# Substitutions in a minibinder against Fusarium ribonuclease III

The target was ribonuclease III from the Fusarium fujikuroi species complex.

Target sequence: MLLETTFKIAECETIIAYKFDDKALCAQALNTAADSNSVYVLDRCFKTMPKNDRLAVYGDSVAASYLCSLWIKRGLPKHCWTTLRRDLISNDKLANVGVEHGLDRCINMNGGTTRASNGMVATTVEAILGAVEIDGGRNALARVMNRLGLTQHTLLSAVP

Starting binder sequence: SMSRKEILAQKKQQLKDLKEGHKMYKAQLARRYKATESKEEKAFIRQLYREGKQLKKEMHVVIIEEAERKLRQ

Co-folded model of the target and the binder:
């Protein structure tokens, strides 16, 4: 039984505390391979999988949208949005979150490299968030962002 | 509720997809093999190659047997 892809999916699901209905979405989110047609085994099938770059574009958009909704709900001034976006979903923050939680170890690089760059990790975290939103909707996205510490900020804390 | 003609066409397409998928997987493994100097990675790739061959054999039988089962109904 070919376990490489299945193992990486399961590891990712454990880290983010979310189980995908469509495992292929998770596999795509983890795929940073440079070759345009990555092939792997999933569900006893040989499957082609695109690179995660489109999912990452989607993930950046939906993560920003969710944070923006929290910013609106709290009635915060406009300059606070710039601060929140930088502090919570910048590429540096996403890369650090990915490494801290071990998501960098789930990445499928296929090219033999032993370490993902900070850019690859940030893109992968964005792609995971995009895949979660597609698979489980906004509530699932909110839970995963909270799990990863992407919603913890003094500006978003409730004032007693 | 598939017709005999539909069952046979499905079988043919599934076997074609299996053959092409396995071919592409092997090509990818060959590229990974050439790209690495790690003995551990090379050994792992050889294992994946053997397991891919076994999976292709198993799924070939499954596809044929499922089509035969449908045709007997």
């Amino acid at each position: 039984m070919l376990l490489e892809t299945t193992f990486k999916i399961a590891e990712c699901e454990t880290i983010i505390a979310y189980k995908f209905d469509d495992k292929a979405l998770c596999a795509q989110a983890l795929n940073t391979a440079a070759d345009s047609n990555s092939v792997y085994v999933l569900d006893r099938c040989f499957k082609t999988m695109p690179k995660n770059d489109r999912l990452a574009v989607y993930g950046d958009s939906v993560a920003a949208s969710y944070l923006c909704s929290l910013w609106i709900k709290r009635g915060l001034p406009k300059h606070c949005w710039t601060t929140l976006r930088r502090d919570l979903i910048s590429n540096d923050k996403l890369a650090n979150v990915g490494v801290e939680h071990g998501l960098d170890r789930c990445i499928n690089m296929n090219g033999g490299t032993t370490r993902a760059s900070n850019g690859m990790v940030a893109t992968t975290v964005e792609a995971i968030l995009g895949a979660v939103e597609i698979d489980g909707g906004r509530n699932a996205l909110a839970r995963v962002m909270n799990r990863l510490g992407l919603t913890q900020h003094t500006l978003l804390s409730a004032v007693p | 509720s598939m017709s005999r003609k539909e069952i046979l066409a499905q079988k043919k397409q599934q076997l074609k997809d299996l053959k092409e998928g396995h071919k592409m997987y092997k090509a990818q493994l060959a590229r990974r093999y050439k790209a690495t100097e790690s003995k551990e990675e090379k050994a792992f790739i050889r294992q994946l190659y053997r397991e891919g061959k076994q999976l292709k054999k198993e799924m070939h039988v499954v596809i044929i047997e499922e089509a035969e089962r449908k045709l007997r109904q």

All structures and binding outcomes reported here were computed, and none was measured.

## Helix 2 against target F46 and the N-terminus

G52A/M59R probably improved binding, according to the predictions. Binder G52 had only grazed target L2 and F46, whereas A52 packed against F46. Binder M59 had rested on target R44, but R59 made only marginal contact with R44 and C45. Elsewhere, binder L48 reached target L2, and binder M24 left target T48. The alanine methyl may have filled a small gap while stabilizing the helix, although the two substitutions were not separated. The mutant became the running best, and both were carried forward.

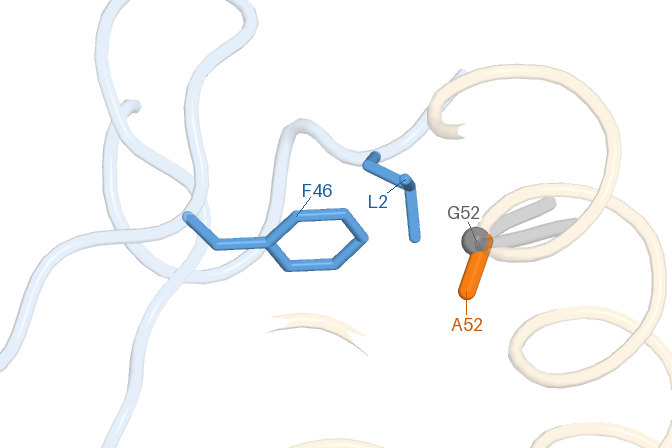
Binder substitution G52A near target L2 and F46, with the old side chain in gray, the new one in orange and target residues in blue. Dashes in these pictures mark polar contacts in a single prediction; the text goes by what most predictions agree on, which may be fewer bonds.

Our model estimated that A52G/V61P greatly diminished binding. Glycine at binder position 52 barely reached target F46, and position 61 had no stable target contact as either residue. Binder L48 and E51 lost their packing on target L2, and E51 lost a hydrogen bond to the backbone of target M1. Glycine and proline both tend to destabilize helices, so either could have loosened helix 2. The running best was unchanged.

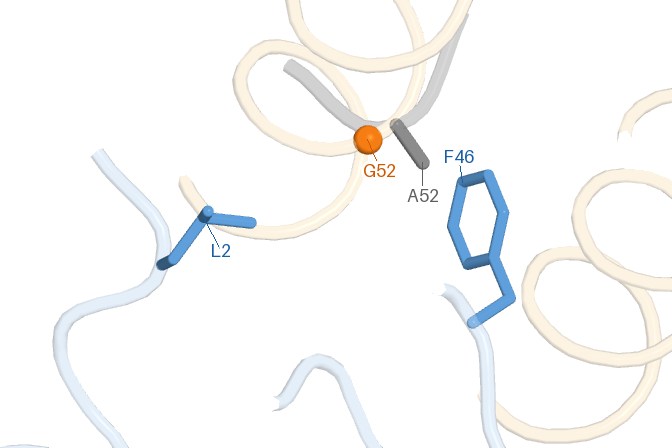
Binder substitution A52G, with target L2 and F46.

E51F was likely a large setback for predicted binding. Binder E51 had packed on target M1 and L2 and hydrogen-bonded to their backbone. F51 lay against target L3 and V41 instead, and binder L48 and L55 both lost contact with target L2. A phenyl ring cannot replace a carboxylate as a partner for backbone amides, which suggested that polar anchoring of the target's N-terminus mattered more than added hydrophobic surface. E51 was retained.

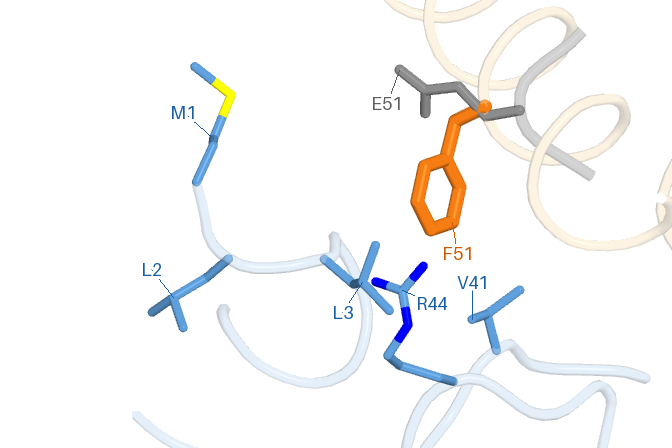
Binder substitution E51F, with target M1, L2, L3, V41 and R44.

## Helix 1 and the target strands

L18Q/Y25H probably impaired binding severely in the model. Binder Q18 kept the packing of L18 on target F46 and added a hydrogen bond to its backbone. Binder H25 touched target V39, V41 and F46, as Y25 had, and binder R59 gained packing on target C45. The contacts alone did not explain the loss, but both new side chains were more polar and may have covered this hydrophobic patch less well. Neither was kept.

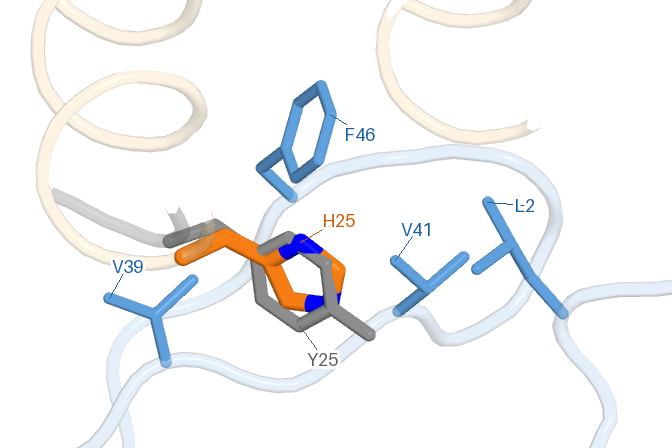
Binder substitution Y25H, with target L2, V39, V41 and F46.

Our model estimated that R31W/F44I sharply reduced binding. Binder R31 had formed a salt bridge with target D35, which W31 exchanged for packing on target G111 and G112. Binder F44 had packed on target E4, but the shorter I44 had no stable contact. Binder L55 also lost target L2, while binder R59 gained target C45. Losing the charge pair, the aromatic contact or both could have accounted for the result, and the mutant was discarded.

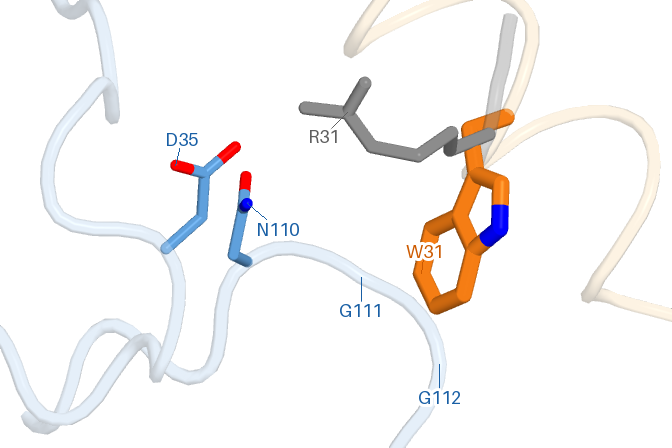
Binder substitution R31W, with target D35, N110, G111 and G112.

Y25K/L55T was likely a major setback for modelled binding. Binder Y25 had covered target V39, V41 and F46, and binder L55 had covered target L2, V41, R44 and F46. The mutant could not be placed on the target with confidence, so no new contacts could be assigned. A charged lysine and a small polar threonine were plausibly poor substitutes for residues that shared a hydrophobic patch. Y25 and L55 remained.

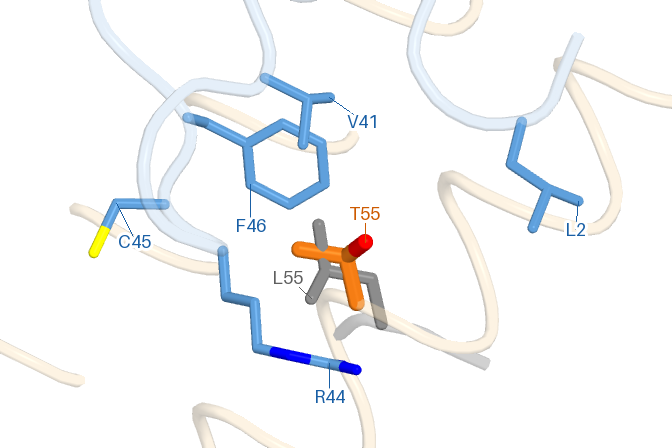
Binder substitution L55T, with target L2, V41, R44, C45 and F46.

## Aromatic side chains along helix 2

R59W probably weakened binding substantially, as computed. Binder R59 had only brushed target R44 and C45, whereas W59 packed on C45 and hydrogen-bonded to the backbone of R44. These added contacts did not explain the outcome. A rigid indole may have been harder to accommodate at this edge of the interface than a flexible side chain. R59 stayed.

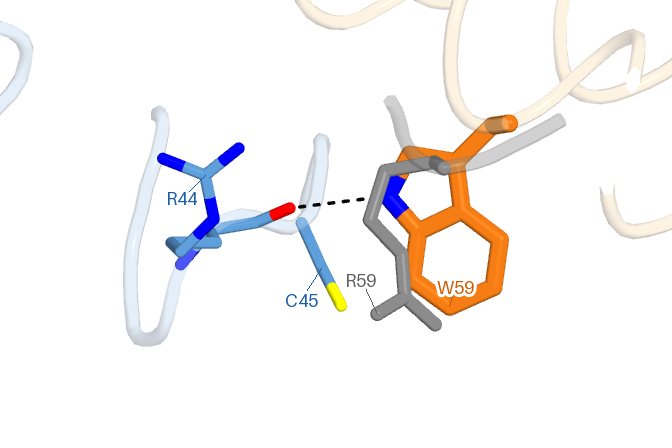
Binder substitution R59W, with target R44 and C45.

Our model estimated that A52W greatly diminished binding. Binder A52 had packed directly on target F46, and with tryptophan there was no reliable binding geometry. A space that suited a methyl group was probably too small for an indole. The running best kept A52.

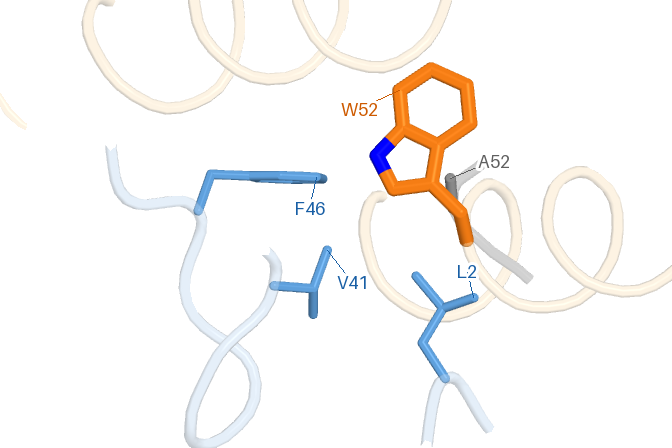
Binder substitution A52W, with target L2, V41 and F46.

F44Y was likely an improvement in predicted binding. Binder Y44 preserved the packing of F44 on target E4 and added a hydrogen bond to it, although binder L48 lost contact with target L2. Because the only chemical change was a hydroxyl, the gain plausibly came from giving the target carboxylate a donor while keeping the ring. This mutant became the running best.

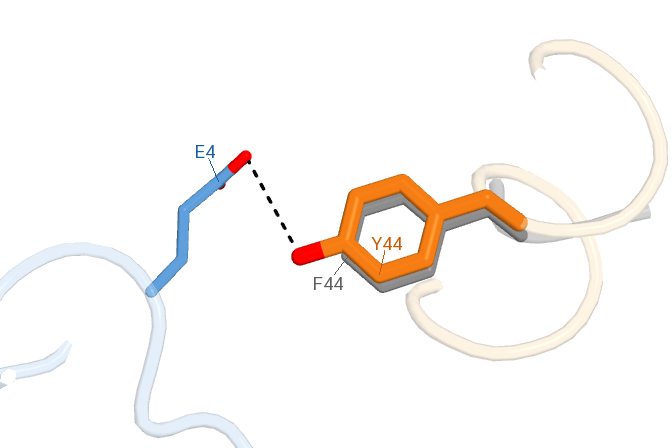
Binder substitution F44Y, with target E4.

## The hydrophobic center and the outer surface

Y25R/L55K probably impaired binding severely in the predictions. In the running best, binder Y25 lay on target L2, V39, Y40, V41 and F46, and binder L55 on target L2, V41, R44 and F46. The mutant gave no dependable complex. Burying positive charges on this largely nonpolar surface, close to target R44, would be expected to be costly. Neither substitution was adopted.

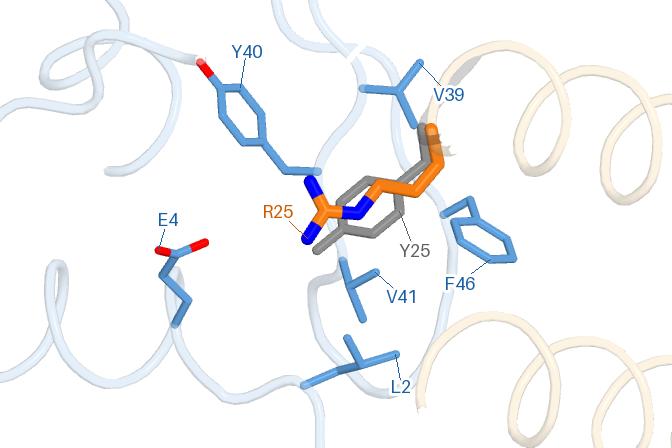
Binder substitution Y25R, laid onto the earlier design's pose, with target L2, E4, V39, Y40, V41 and F46.

Our model estimated that A27R/I64N boosted binding. Neither binder position had a stable target contact before or after, and the only contact gained was packing of binder R59 on target C45. That contact had also appeared in poorer mutants, so it did not explain the result. More polar residues outside the interface may have favored the binder's fold indirectly. Both substitutions entered the running best, their separate contributions unknown.

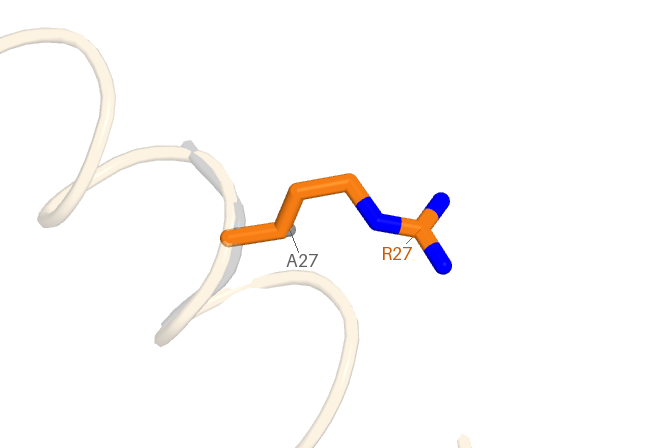
Binder substitution A27R, with no target residue close enough to be drawn.

E51Y/E58Q was likely a setback for computed binding. Binder Y51 packed on target M1, L3 and V41 but lacked the hydrogen bond from E51 to the backbone of target L2. Binder Q58 reduced a salt bridge with target R44 to a neutral hydrogen bond. Binder Y25 and L55 lost target L2, and the hydrogen bond of binder Y44 moved from the side chain of target E4 to its backbone. As with E51F, an aromatic residue appeared to unsettle the target's N-terminus, though the lost salt bridge may also have contributed. Both glutamates were retained.

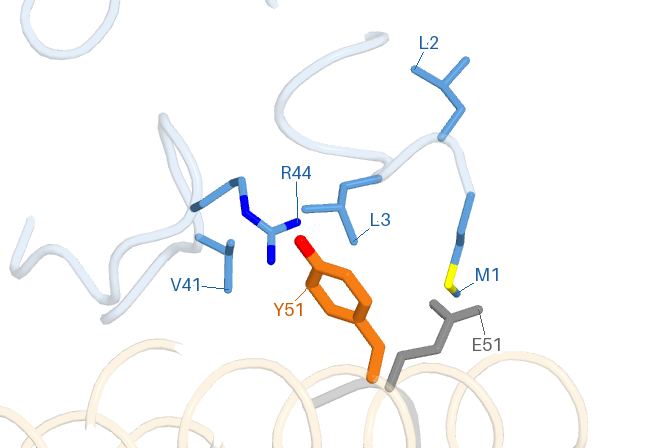
Binder substitution E51Y, with target M1, L2, L3, V41 and R44.

Y25E/R32K probably caused a large loss of binding in the model. Binder Y25 had packed on target L2, V39, V41 and F46, while binder R32 had paired with target E4 and touched target G111. No trustworthy arrangement emerged for the mutant. Lysine preserved the charge at position 32, making a carboxylate on the hydrophobic patch the more plausible cause, although this was not isolated. The running best was unchanged.

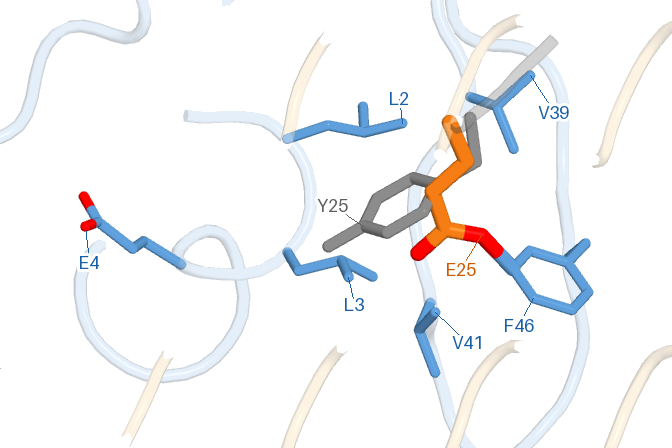
Binder substitution Y25E, with target L2, L3, E4, V39, V41 and F46.

## Around target R44 and F46

Our model estimated that L55M diminished binding. Binder M55 kept the contacts of L55 with target L2, V41, R44 and F46 and extended to target C45, which binder R59 no longer packed against. Since hydrophobic character was preserved, the compact, branched leucine may simply have fitted better than the more flexible methionine. L55 was kept.

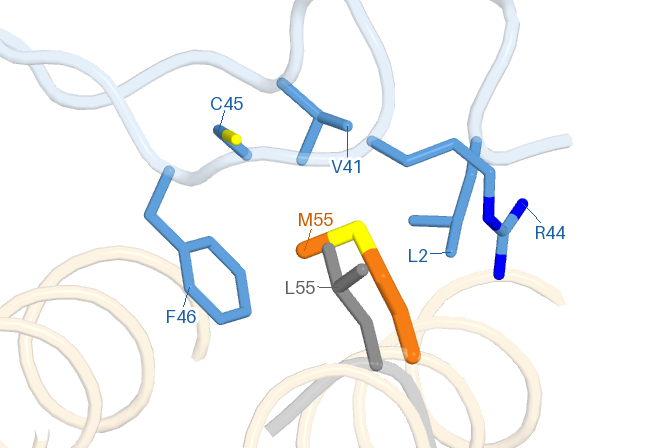
Binder substitution L55M, with target L2, V41, R44, C45 and F46.

H22F/V62E was likely a setback for predicted binding. Binder F22 packed on target F46 as H22 had, and binder E62 formed a salt bridge with target R44 where V62 had made no stable contact. However, binder R59 left target C45 and lay close to the like-charged target R44, and binder L55 lost target V41. These rearrangements may have outweighed the new charge pair. Neither substitution was carried forward.

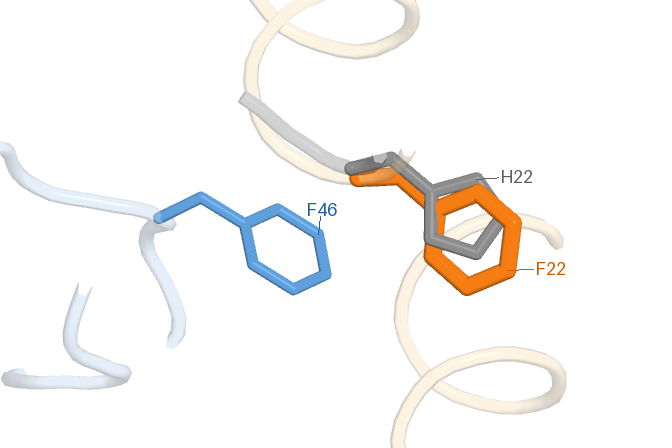
Binder substitution H22F, with target F46.

D17E/A52G probably impaired binding, as modelled. Binder position 17 had no stable target contact with either acid. Binder G52 only skimmed target L2 and F46, losing the packing of A52 on F46. Binder Y25 also lost target L2, and binder Y44 lost its hydrogen bond to target E4. The result again pointed toward alanine at position 52, although the reversion was never tested alone. The mutant was not adopted.

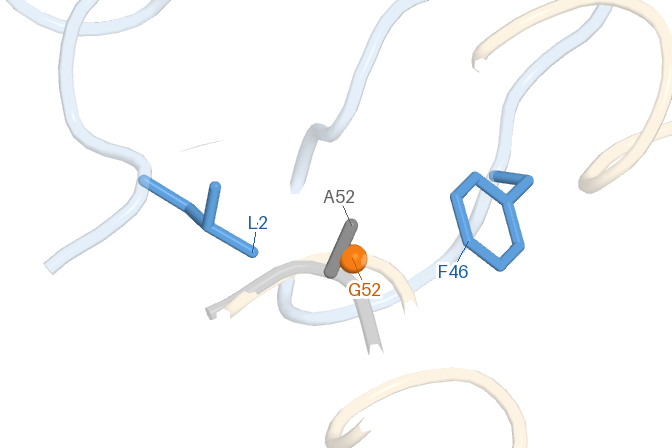
Binder substitution A52G, with target L2 and F46.

Our model estimated that Y44S/E58K sharply diminished binding. Binder S44 retained a hydroxyl but lost both the packing and the hydrogen bond of Y44 with target E4, presumably because it was too short. Binder K58 replaced the salt bridge to target R44 with a close approach of like charges. Binder Y25 lost target L2, and binder R59 lost target C45. Either substitution could have been damaging, and neither was kept.

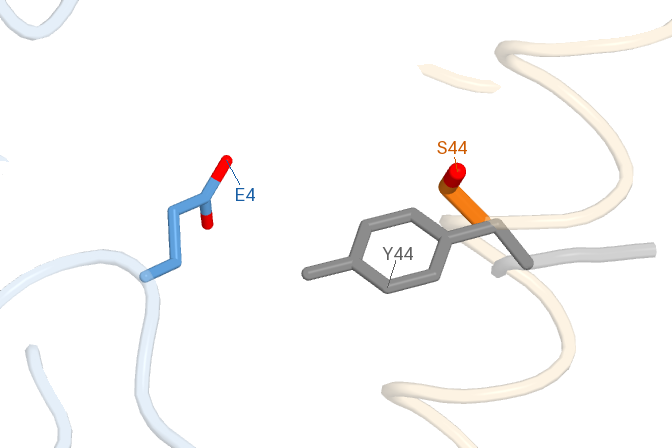
Binder substitution Y44S, with target E4.

## The interface as a whole

The best design overall carried A27R/F44Y/G52A/M59R/I64N. It was predicted to bind far better than the starting design, with a confidently modelled interface.

Final binder sequence: SMSRKEILAQKKQQLKDLKEGHKMYKRQLARRYKATESKEEKAYIRQLYREAKQLKKERHVVINEEAERKLRQ

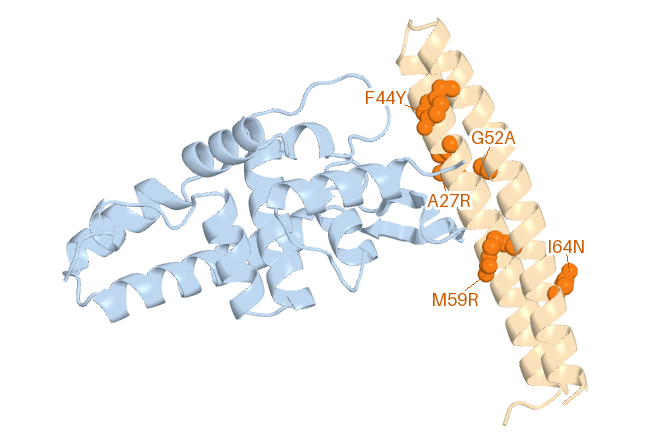
The whole final complex, with the target in pale blue, the binder in pale orange and side chains that differ from the start as orange spheres.

The predictions favored a hydrophobic center over target L2, V39, V41 and F46, supplied by an aromatic tyrosine at binder position 25, a branched leucine at 55 and a small alanine at 52. Binder L18 and H22 added cover for target F46. Binder M24 and Q28 packed on target V39, with Q28 also hydrogen-bonding to its backbone, but these two positions were never varied.

Around that center, the predictions favored complementary polar groups. Binder E51 held the target's N-terminal backbone, and binder Y44 offered target E4 both a ring and a hydroxyl. Binder R31, R32 and E58 formed salt bridges with target D35, E4 and R44, respectively, though each was changed only alongside another residue. Flexible arginine was preferred to tryptophan at binder position 59, and polar residues at 27 and 64 were favored as a pair.

The clearest changes to avoid, from single substitutions, were tryptophan at binder positions 52 or 59, phenylalanine at 51 and methionine at 55. Paired substitutions also argued against charged or more polar residues in the hydrophobic center, glycine at 52, proline within helix 2, shorter side chains at 44 and a positive charge at 58. Extra contacts did not reliably improve predicted binding, particularly when they displaced existing ones.